# Redesigning a nanobody against a Desulfovibrio rhodanese domain-containing protein

The starting design was a 120-residue nanobody against a rhodanese domain-containing protein from Desulfovibrio. Every structure and binding outcome here was computed, and nothing was measured.

Target sequence: MFLVDVRDAADYEAGHIPGAICYPLPMTIQARLFKRWWLRKLLCSDVCSGVVFYSGGPRCMRSDSAARAAVISGFPDVYNYAGGLEDWMSRGLGVETGPCCEPEAFV

Starting nanobody, numbered sequentially: QVQLQESGGGSVQAGGSLRLSCVASGSLSKNSIMDWYRQAPGKQRELVAGITSAGRTTYGDFVKGRFTISRDNAKNTVYLQMDSLKPEDTAVYYCAARIFRRDGDIDYYWGHGTQVTVSS

The two are predicted to dock like this:
């Protein structure tokens, strides 16, 4: 399973859910039109382990958009953590900090 | 519903090693993440390590290569190997499970904790 933070890199670096991968989803017109192709290059063949997308909170549509694109691309185990970082922190859970790096190869 | 039961805590001299175990009773999905947290007296609970069902790991910055998390999915068990222990590692260690649901919510389960005490 892969937990994916779709917020901007700066937000990820300031605090993210422990174990989350940094993969910002820009909201440009080009990104909105080619989201399926772009997300497909990031998502590896290990789809049976599941993918969870999240963003800052329930009012941010980035994670829903990413999850819908992944489902349309044919991945069977796609989750959207709609409450995102806001819900995570409201439960008194800690965050991890660190640089936004490209995802490493998935095994 | 998931119940978590830690074991392997105890007292050890600085520089020593301990291995914690956490057994999950009930059904863990293949899309779960298992964590170890710790809480020292007067401090906030902090992440020690996490592991996905696929074996992807993360560690708290203070670990610095001294601890290793591992997981046996067949036994519903997660382990924390703690080497080169320091008095600062003295805390109650908690097992936790994160289970992401298809409706967009998360279930988070906690064990009862096991005491680790490191003497100088």
């Amino acid at each position: 399973m892969f937990l994916v933070d779709v917020r901007d890199a700066a937000d990820y670096e300031a605090g993210h859910i422990p174990g989350a991968i940094c993969y910002p989803l820009p909201m440009t017109i080009q990104a909105r039109l080619f989201k399926r192709w772009w997300l497909r290059k990031l998502l590896c063949s290990d789809v049976c382990s599941g993918v969870v997308f999240y963003s800052g909170g329930p009012r941010c549509m980035r994670s829903d958009s990413a999850a819908r694109a992944a489902v349309i691309s044919g991945f069977p185990d796609v989750y959207n953590y709609a409450g995102g970082l806001e819900d995570w922190m409201s439960r008194g859970l800690g965050v991890e900090t660190g640089p936004c790096c490209e995802p490493e190869a998935f095994v | 519903q998931v119940q978590l039961q830690e074991s392997g805590g105890g007292s050890v001299q600085a520089g020593g090693s301990l291995r914690l175990s956490c057994v999950a009773s009930g059904s863990l999905s293949k899309n779960s993440i298992m964590d170890w947290y710790r809480q020292a007296p007067g401090k906030q609970r902090e992440l020690v390590a996490g592991i996905t069902s696929a074996g992807r790991t993360t560690y708290g910055d203070f670990v610095k290569g001294r601890f290793t998390i591992s997981r046996d999915n067949a036994k519903n068990t997660v382990y924390l190997q703690m080497d080169s222990l320091k008095p600062e590692d003295t805390a109650v260690y908690y097992c936790a499970a994160r289970i992401f649901r298809r409706d967009g919510d998360i279930d988070y389960y906690w064990g009862h904790g096991t005491q680790v005490t490191v003497s100088s």

The binder's CDR3 laid F100 against target M1, L3, V52 and Y81, while I106 and Y108 met the target helix around W88. Binder K30 and R102 formed salt bridges with target D77, and binder D105 with target R91. CDR2 reached target M1, G19, I21 and E96.

Each round was compared with the parent, the best design so far, and only improvements were carried forward.

## Round 1: R to F at position 102

This CDR3 substitution was a predicted setback. Binder R102 had paired with target D77 and rested on Y79, and the variant had no reliable pose. Phenylalanine cannot form a salt bridge, and may have suited this partly polar spot less well than a flexible cation.

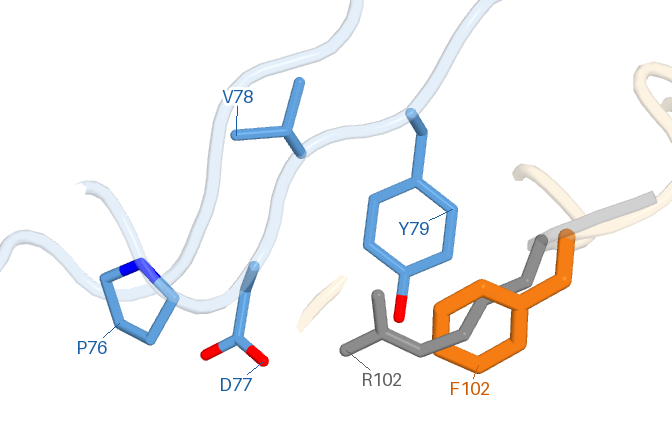
R to F at position 102 near target D77 and Y79, with the old side chain gray, the new one orange and target residues blue. Only one of the repeated predictions is pictured each time, with dashes for its possible hydrogen bonds; a bond that most other predictions lack is treated as absent in the text.

## Round 2: S to R at position 53, I to K at position 106

With these substitutions, the modelled interaction was badly undermined. In CDR2, S53 had only grazed target M1, while I106 in CDR3 had lain against target Y81, W88 and R91. No convincing pose emerged. Lysine plausibly brought an unwelcome charge beside target R91, though the new arginine may share the blame.

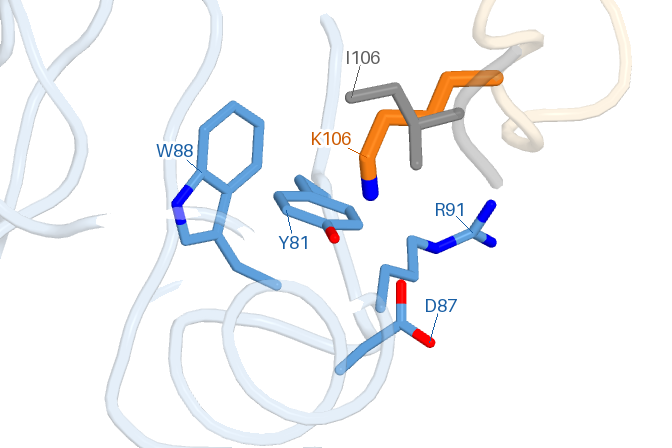
I to K at position 106, laid onto the parent's pose, near target Y81, W88 and R91.

## Round 3: F to L at position 100, D to G at position 105

This CDR3 variant was predicted to bind far more weakly than the parent. It could not be placed with confidence. Leucine may have underfilled the hydrophobic patch at target M1, L3, V52 and Y81. Glycine removed the salt bridge to target R91, though also a like-charge encounter with D87. The two effects could not be separated.

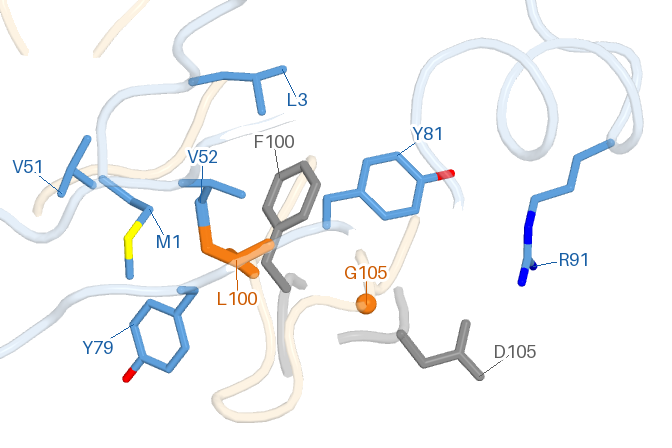
F to L at position 100 and D to G at position 105, with target L3, V52, Y81 and R91.

## Round 4: N to F at position 31

The model estimated that this CDR1 substitution boosted binding. Asparagine had touched target M1 and Y79, hydrogen bonding to the latter. Phenylalanine gave up that bond but also reached target G50, V52 and D77, suggesting that broader packing was worth more. Binder S53 gained a hydrogen bond to the target M1 backbone, while binder R102 lost its salt bridge. This became the parent.

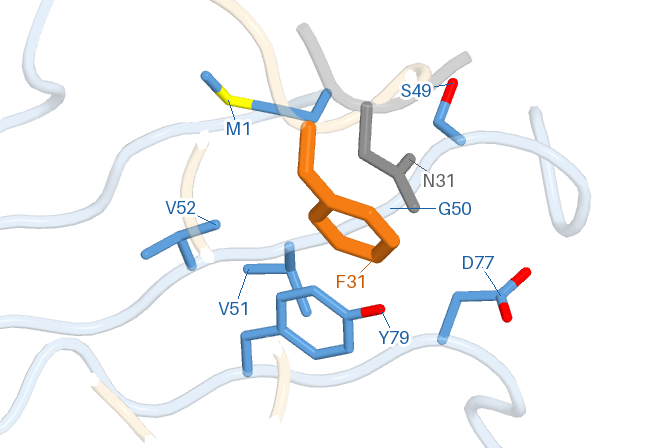
N to F at position 31 among target M1, G50, V52, D77 and Y79.

## Round 5: F to L at position 31, S to G at position 32

These CDR1 substitutions amounted to a predicted setback. Of the ring's target contacts, leucine kept only Y79, and glycine merely brushed target M1, as serine had. Binder G104 also lost its backbone hydrogen bond to target A82. Reduced packing or a looser loop could have been responsible.

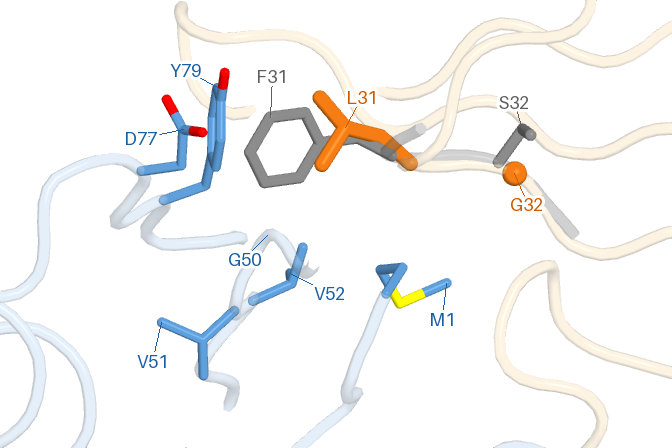
F to L at position 31 and S to G at position 32, near target M1, V52 and Y79.

## Round 6: Y to K at position 108

This CDR3 substitution severely undermined the computed interaction. Tyrosine had rested on target R91 and L93. Lysine lost that packing and put a positive charge near R91, so repulsion was a likely cause. The backbone bond between binder G104 and target A82 also disappeared.

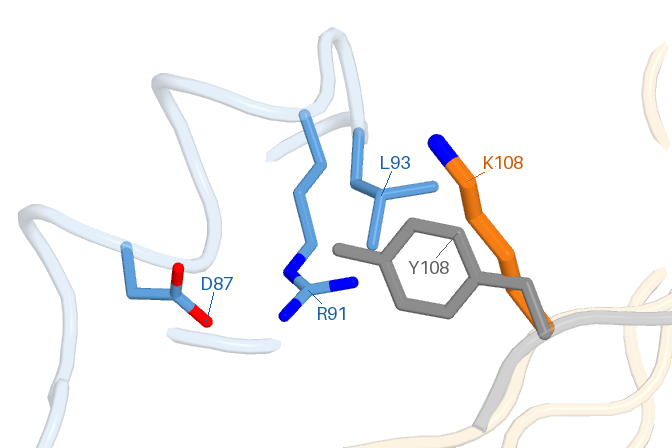
Y to K at position 108 beside target D87, R91 and L93.

## Round 7: F to N at position 31, Y to V at position 108

This binder was expected to bind about as strongly as the parent, which was retained. Asparagine touched only target Y79, and valine skimmed target R91 and L93, but binder R102 regained its salt bridge to target D77. Since asparagine had been inferior in round 4, valine may have compensated, hinting that position 108 needed no ring.

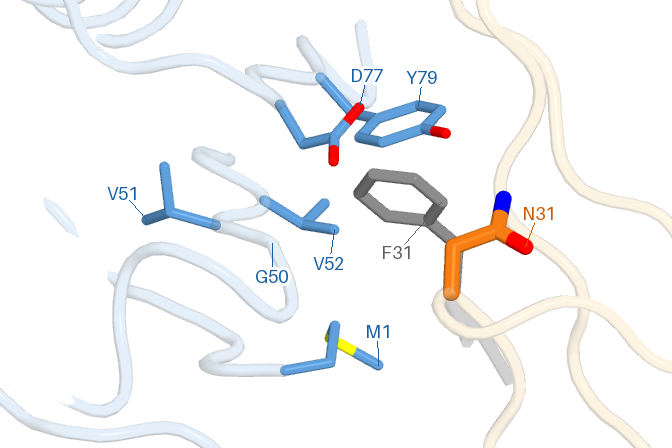
F to N at position 31 near target M1, V52, D77 and Y79.

## Round 8: L to I at position 28, R to K at position 102

The model estimated that this pair strengthened binding. Neither residue at CDR1 position 28 touched the target consistently, and lysine lay on target Y79 as arginine had, preserving the charge. Binder R98 gained packing against target L93. These small shifts did not clearly explain the gain or credit either substitution. Both entered the parent.

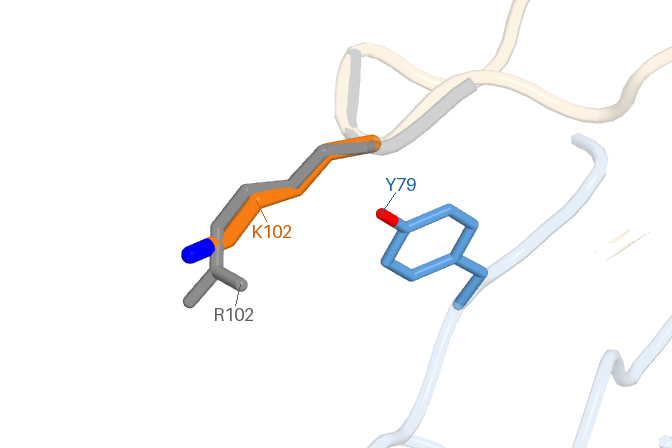
R to K at position 102 against target Y79.

## Round 9: S to W at position 53

The prediction for this CDR2 substitution was a setback. Serine had hydrogen bonded to the target M1 backbone, whereas tryptophan hardly touched M1. The large ring apparently offered little in place of that bond, even though binder K30 gained one to the target S49 backbone.

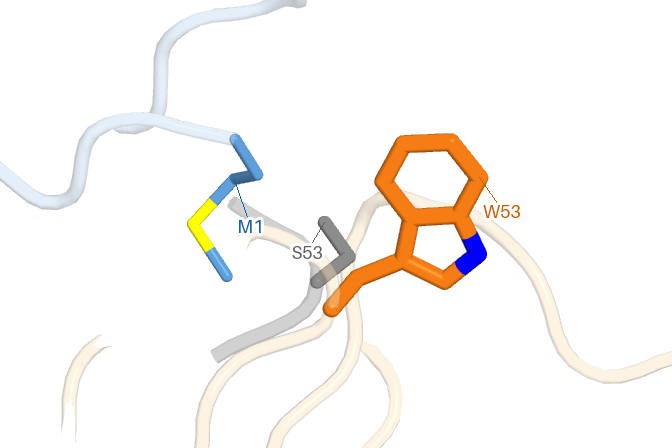
S to W at position 53 beside target M1.

## Round 10: F to L at position 31, A to S at position 54

With this pair, the predicted interaction was sharply weakened. Leucine kept target G50, V52 and Y79, exchanging D77 for M1. In CDR2, serine retained alanine's packing on target M1 and added a hydrogen bond to its backbone. The contacts did not explain so large a drop, though leucine at position 31 had also featured in round 5's decline.

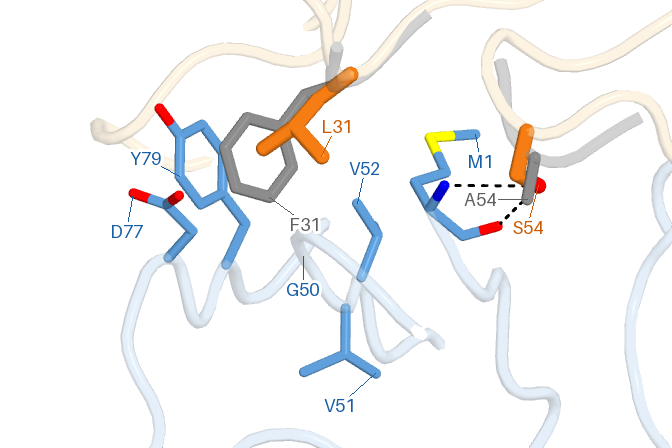
F to L at position 31 and A to S at position 54, with target M1, V52 and Y79.

## Round 11: F to N at position 31, K to R at position 102

This double reversion was predicted to bind more weakly than the parent. Arginine restored the salt bridge to target D77, while asparagine touched target M1 and Y79 but lost G50, V52 and D77. The bridge apparently could not make up for the missing ring.

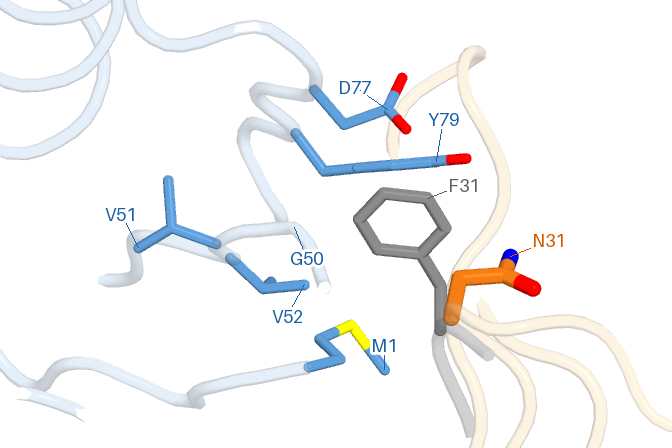
F to N at position 31 near target G50, V52, D77 and Y79.

## Round 12: R to F at position 56, T to D at position 58

By the model's estimate, these CDR2 substitutions greatly diminished binding. Arginine had hydrogen bonded to the target G19 backbone and lain on I21, while threonine had touched target P18 and bonded to E96. No dependable pose remained. Phenylalanine's ring cannot make arginine's bond, and aspartate may have repelled E96.

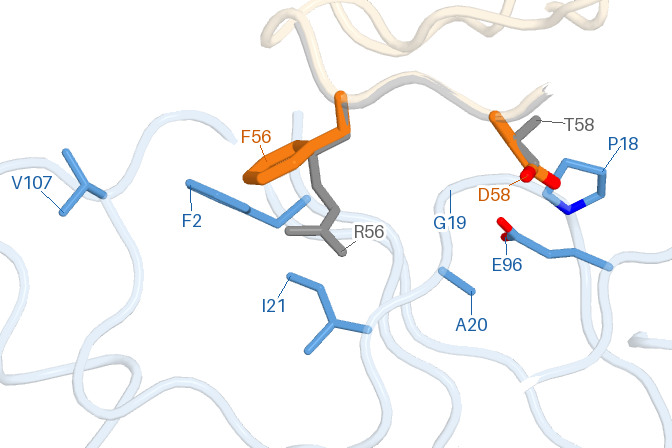
R to F at position 56 and T to D at position 58, laid onto the parent's pose, near target G19, I21 and E96.

## Round 13: I to W at position 33, K to V at position 102

This pair was a major predicted setback. In CDR1, I33 had sat just within reach of target M1, L3, I17, P18 and W88, and binder K102 had rested on target Y79. The variant's placement was uncertain. Tryptophan may have overcrowded an enclosed space, and valine lacked lysine's reach and charge.

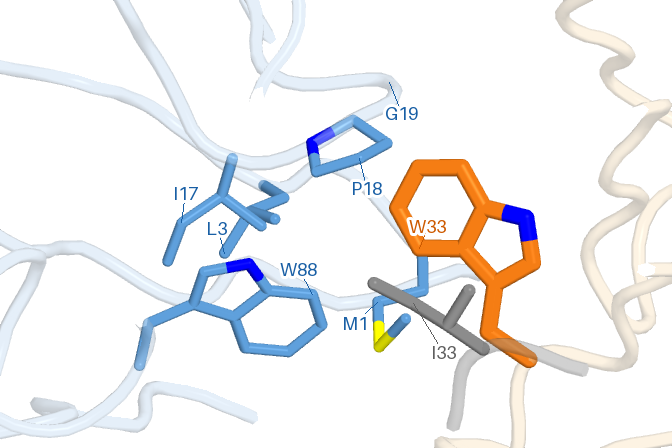
I to W at position 33 among target M1, L3, I17, P18 and W88.

## Round 14: A to S at position 54, Y to I at position 108

With these substitutions, the modelled interaction was greatly reinforced. Serine replaced alanine's packing on target M1 with a hydrogen bond to its backbone. Isoleucine traded tyrosine's packing on target R91 for light contact with W88, R91 and L93. Binder I33, T52 and R56 gained packing on target L3, M1 and F2, respectively, although some contacts elsewhere were lost.

The smaller, uncharged side chain at 108 may have let the binder settle differently, consistent with round 7. Neither substitution was tested alone, and the same serine had been part of round 10's decline. This became the parent.

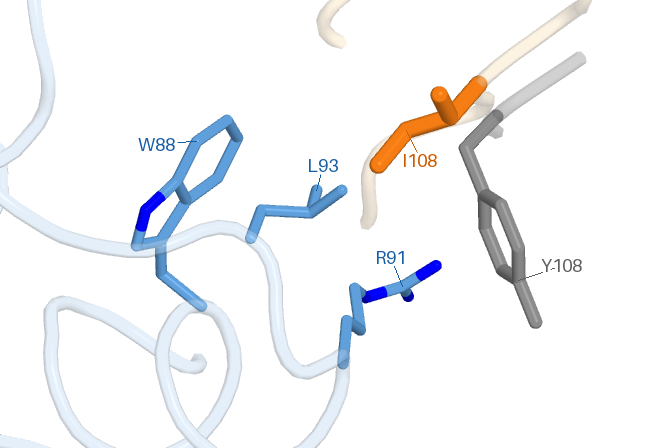
Y to I at position 108 beside target W88, R91 and L93.

## Round 15: S to T at position 54, R to D at position 101

This variant was expected to bind less strongly than the parent. Threonine kept the bond to the target M1 backbone and added contact with S49. At CDR3 position 101, both residues only grazed target Y79. The contacts left the decline unexplained, though the charge reversal may have mattered.

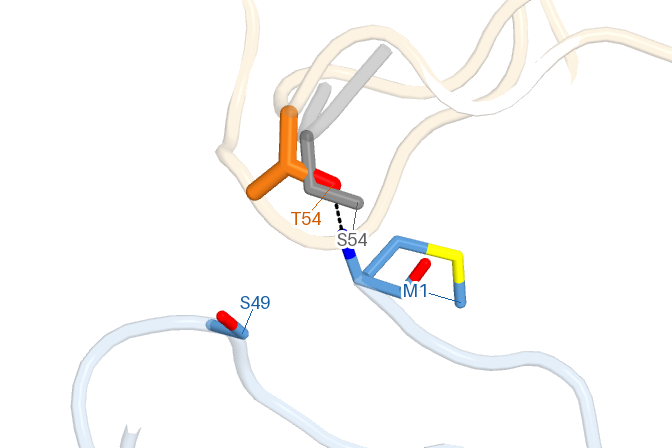
S to T at position 54 near target M1 and S49.

## Round 16: T to Y at position 52

The model estimated that this CDR2 substitution reduced binding. Threonine had touched target M1. Tyrosine also reached target L3 and G19 and hydrogen bonded to the P18 backbone, but binder I33, R56 and T58 lost packing on target L3, F2 and G19, respectively. The ring seemed to gain its contacts at its neighbors' expense.

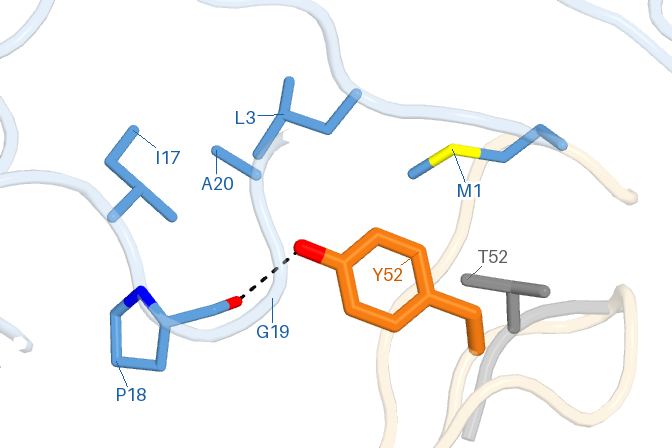
T to Y at position 52 among target M1, L3, P18 and G19.

## Round 17: K to V at position 30, F to N at position 31

These CDR1 substitutions were a predicted step backward. Valine lost lysine's salt bridge to target D77 and only brushed M1 and S49. Asparagine hydrogen bonded to target Y79 and touched M1 but gave up G50 and D77. Losing either the charge pair or the ring could have hurt.

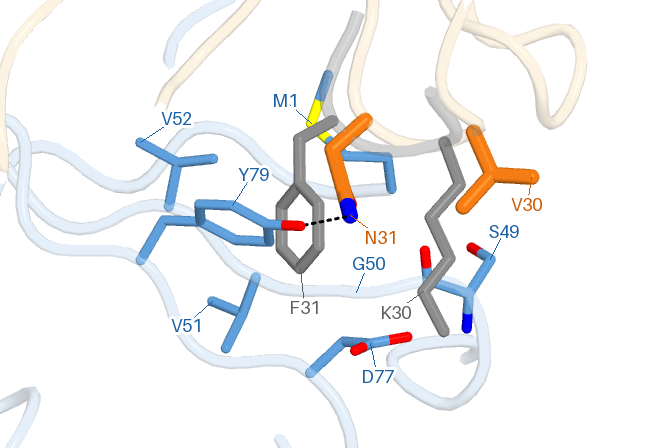
K to V at position 30 and F to N at position 31, near target M1, S49, D77 and Y79.

## The final design

The best design came from round 14, with a confidently modelled interface and far better predicted binding than the start. It carried L to I at position 28, N to F at position 31, A to S at position 54, R to K at position 102 and Y to I at position 108.

Final sequence: QVQLQESGGGSVQAGGSLRLSCVASGSISKFSIMDWYRQAPGKQRELVAGITSSGRTTYGDFVKGRFTISRDNAKNTVYLQMDSLKPEDTAVYYCAARIFRKDGDIDIYWGHGTQVTVSS

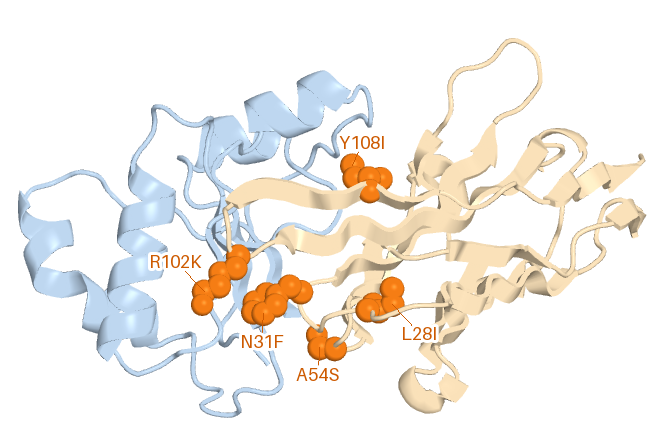
The final complex, with the target pale blue, the binder pale orange and the side chains that differ from the start as orange spheres.

## What this target wants from a binder

The predictions favor an aromatic ring at binder position 31, against target G50, D77 and Y79. They also support keeping F100 on the hydrophobic patch at target L3 and V52, and uncharged, nonpolar residues at binder positions 106 and 108 near target W88 and R91.

Around target M1, they favor compact side chains: binder I33 and T52 for packing, and S53 and S54 for hydrogen bonds to its backbone. The best design also kept binder K30 paired with target D77, K102 on target Y79, D105 paired with target R91, R56 on target I21 and T58 bonded to target E96. Many of these positions were changed only in pairs, so their individual worth remains uncertain.

The predictions disfavor bulky rings at binder positions 52, 53 and 102 and lysine at 108 beside target R91. Less certainly, they argue against tryptophan at binder position 33, lysine at 106 and an acid facing target E96.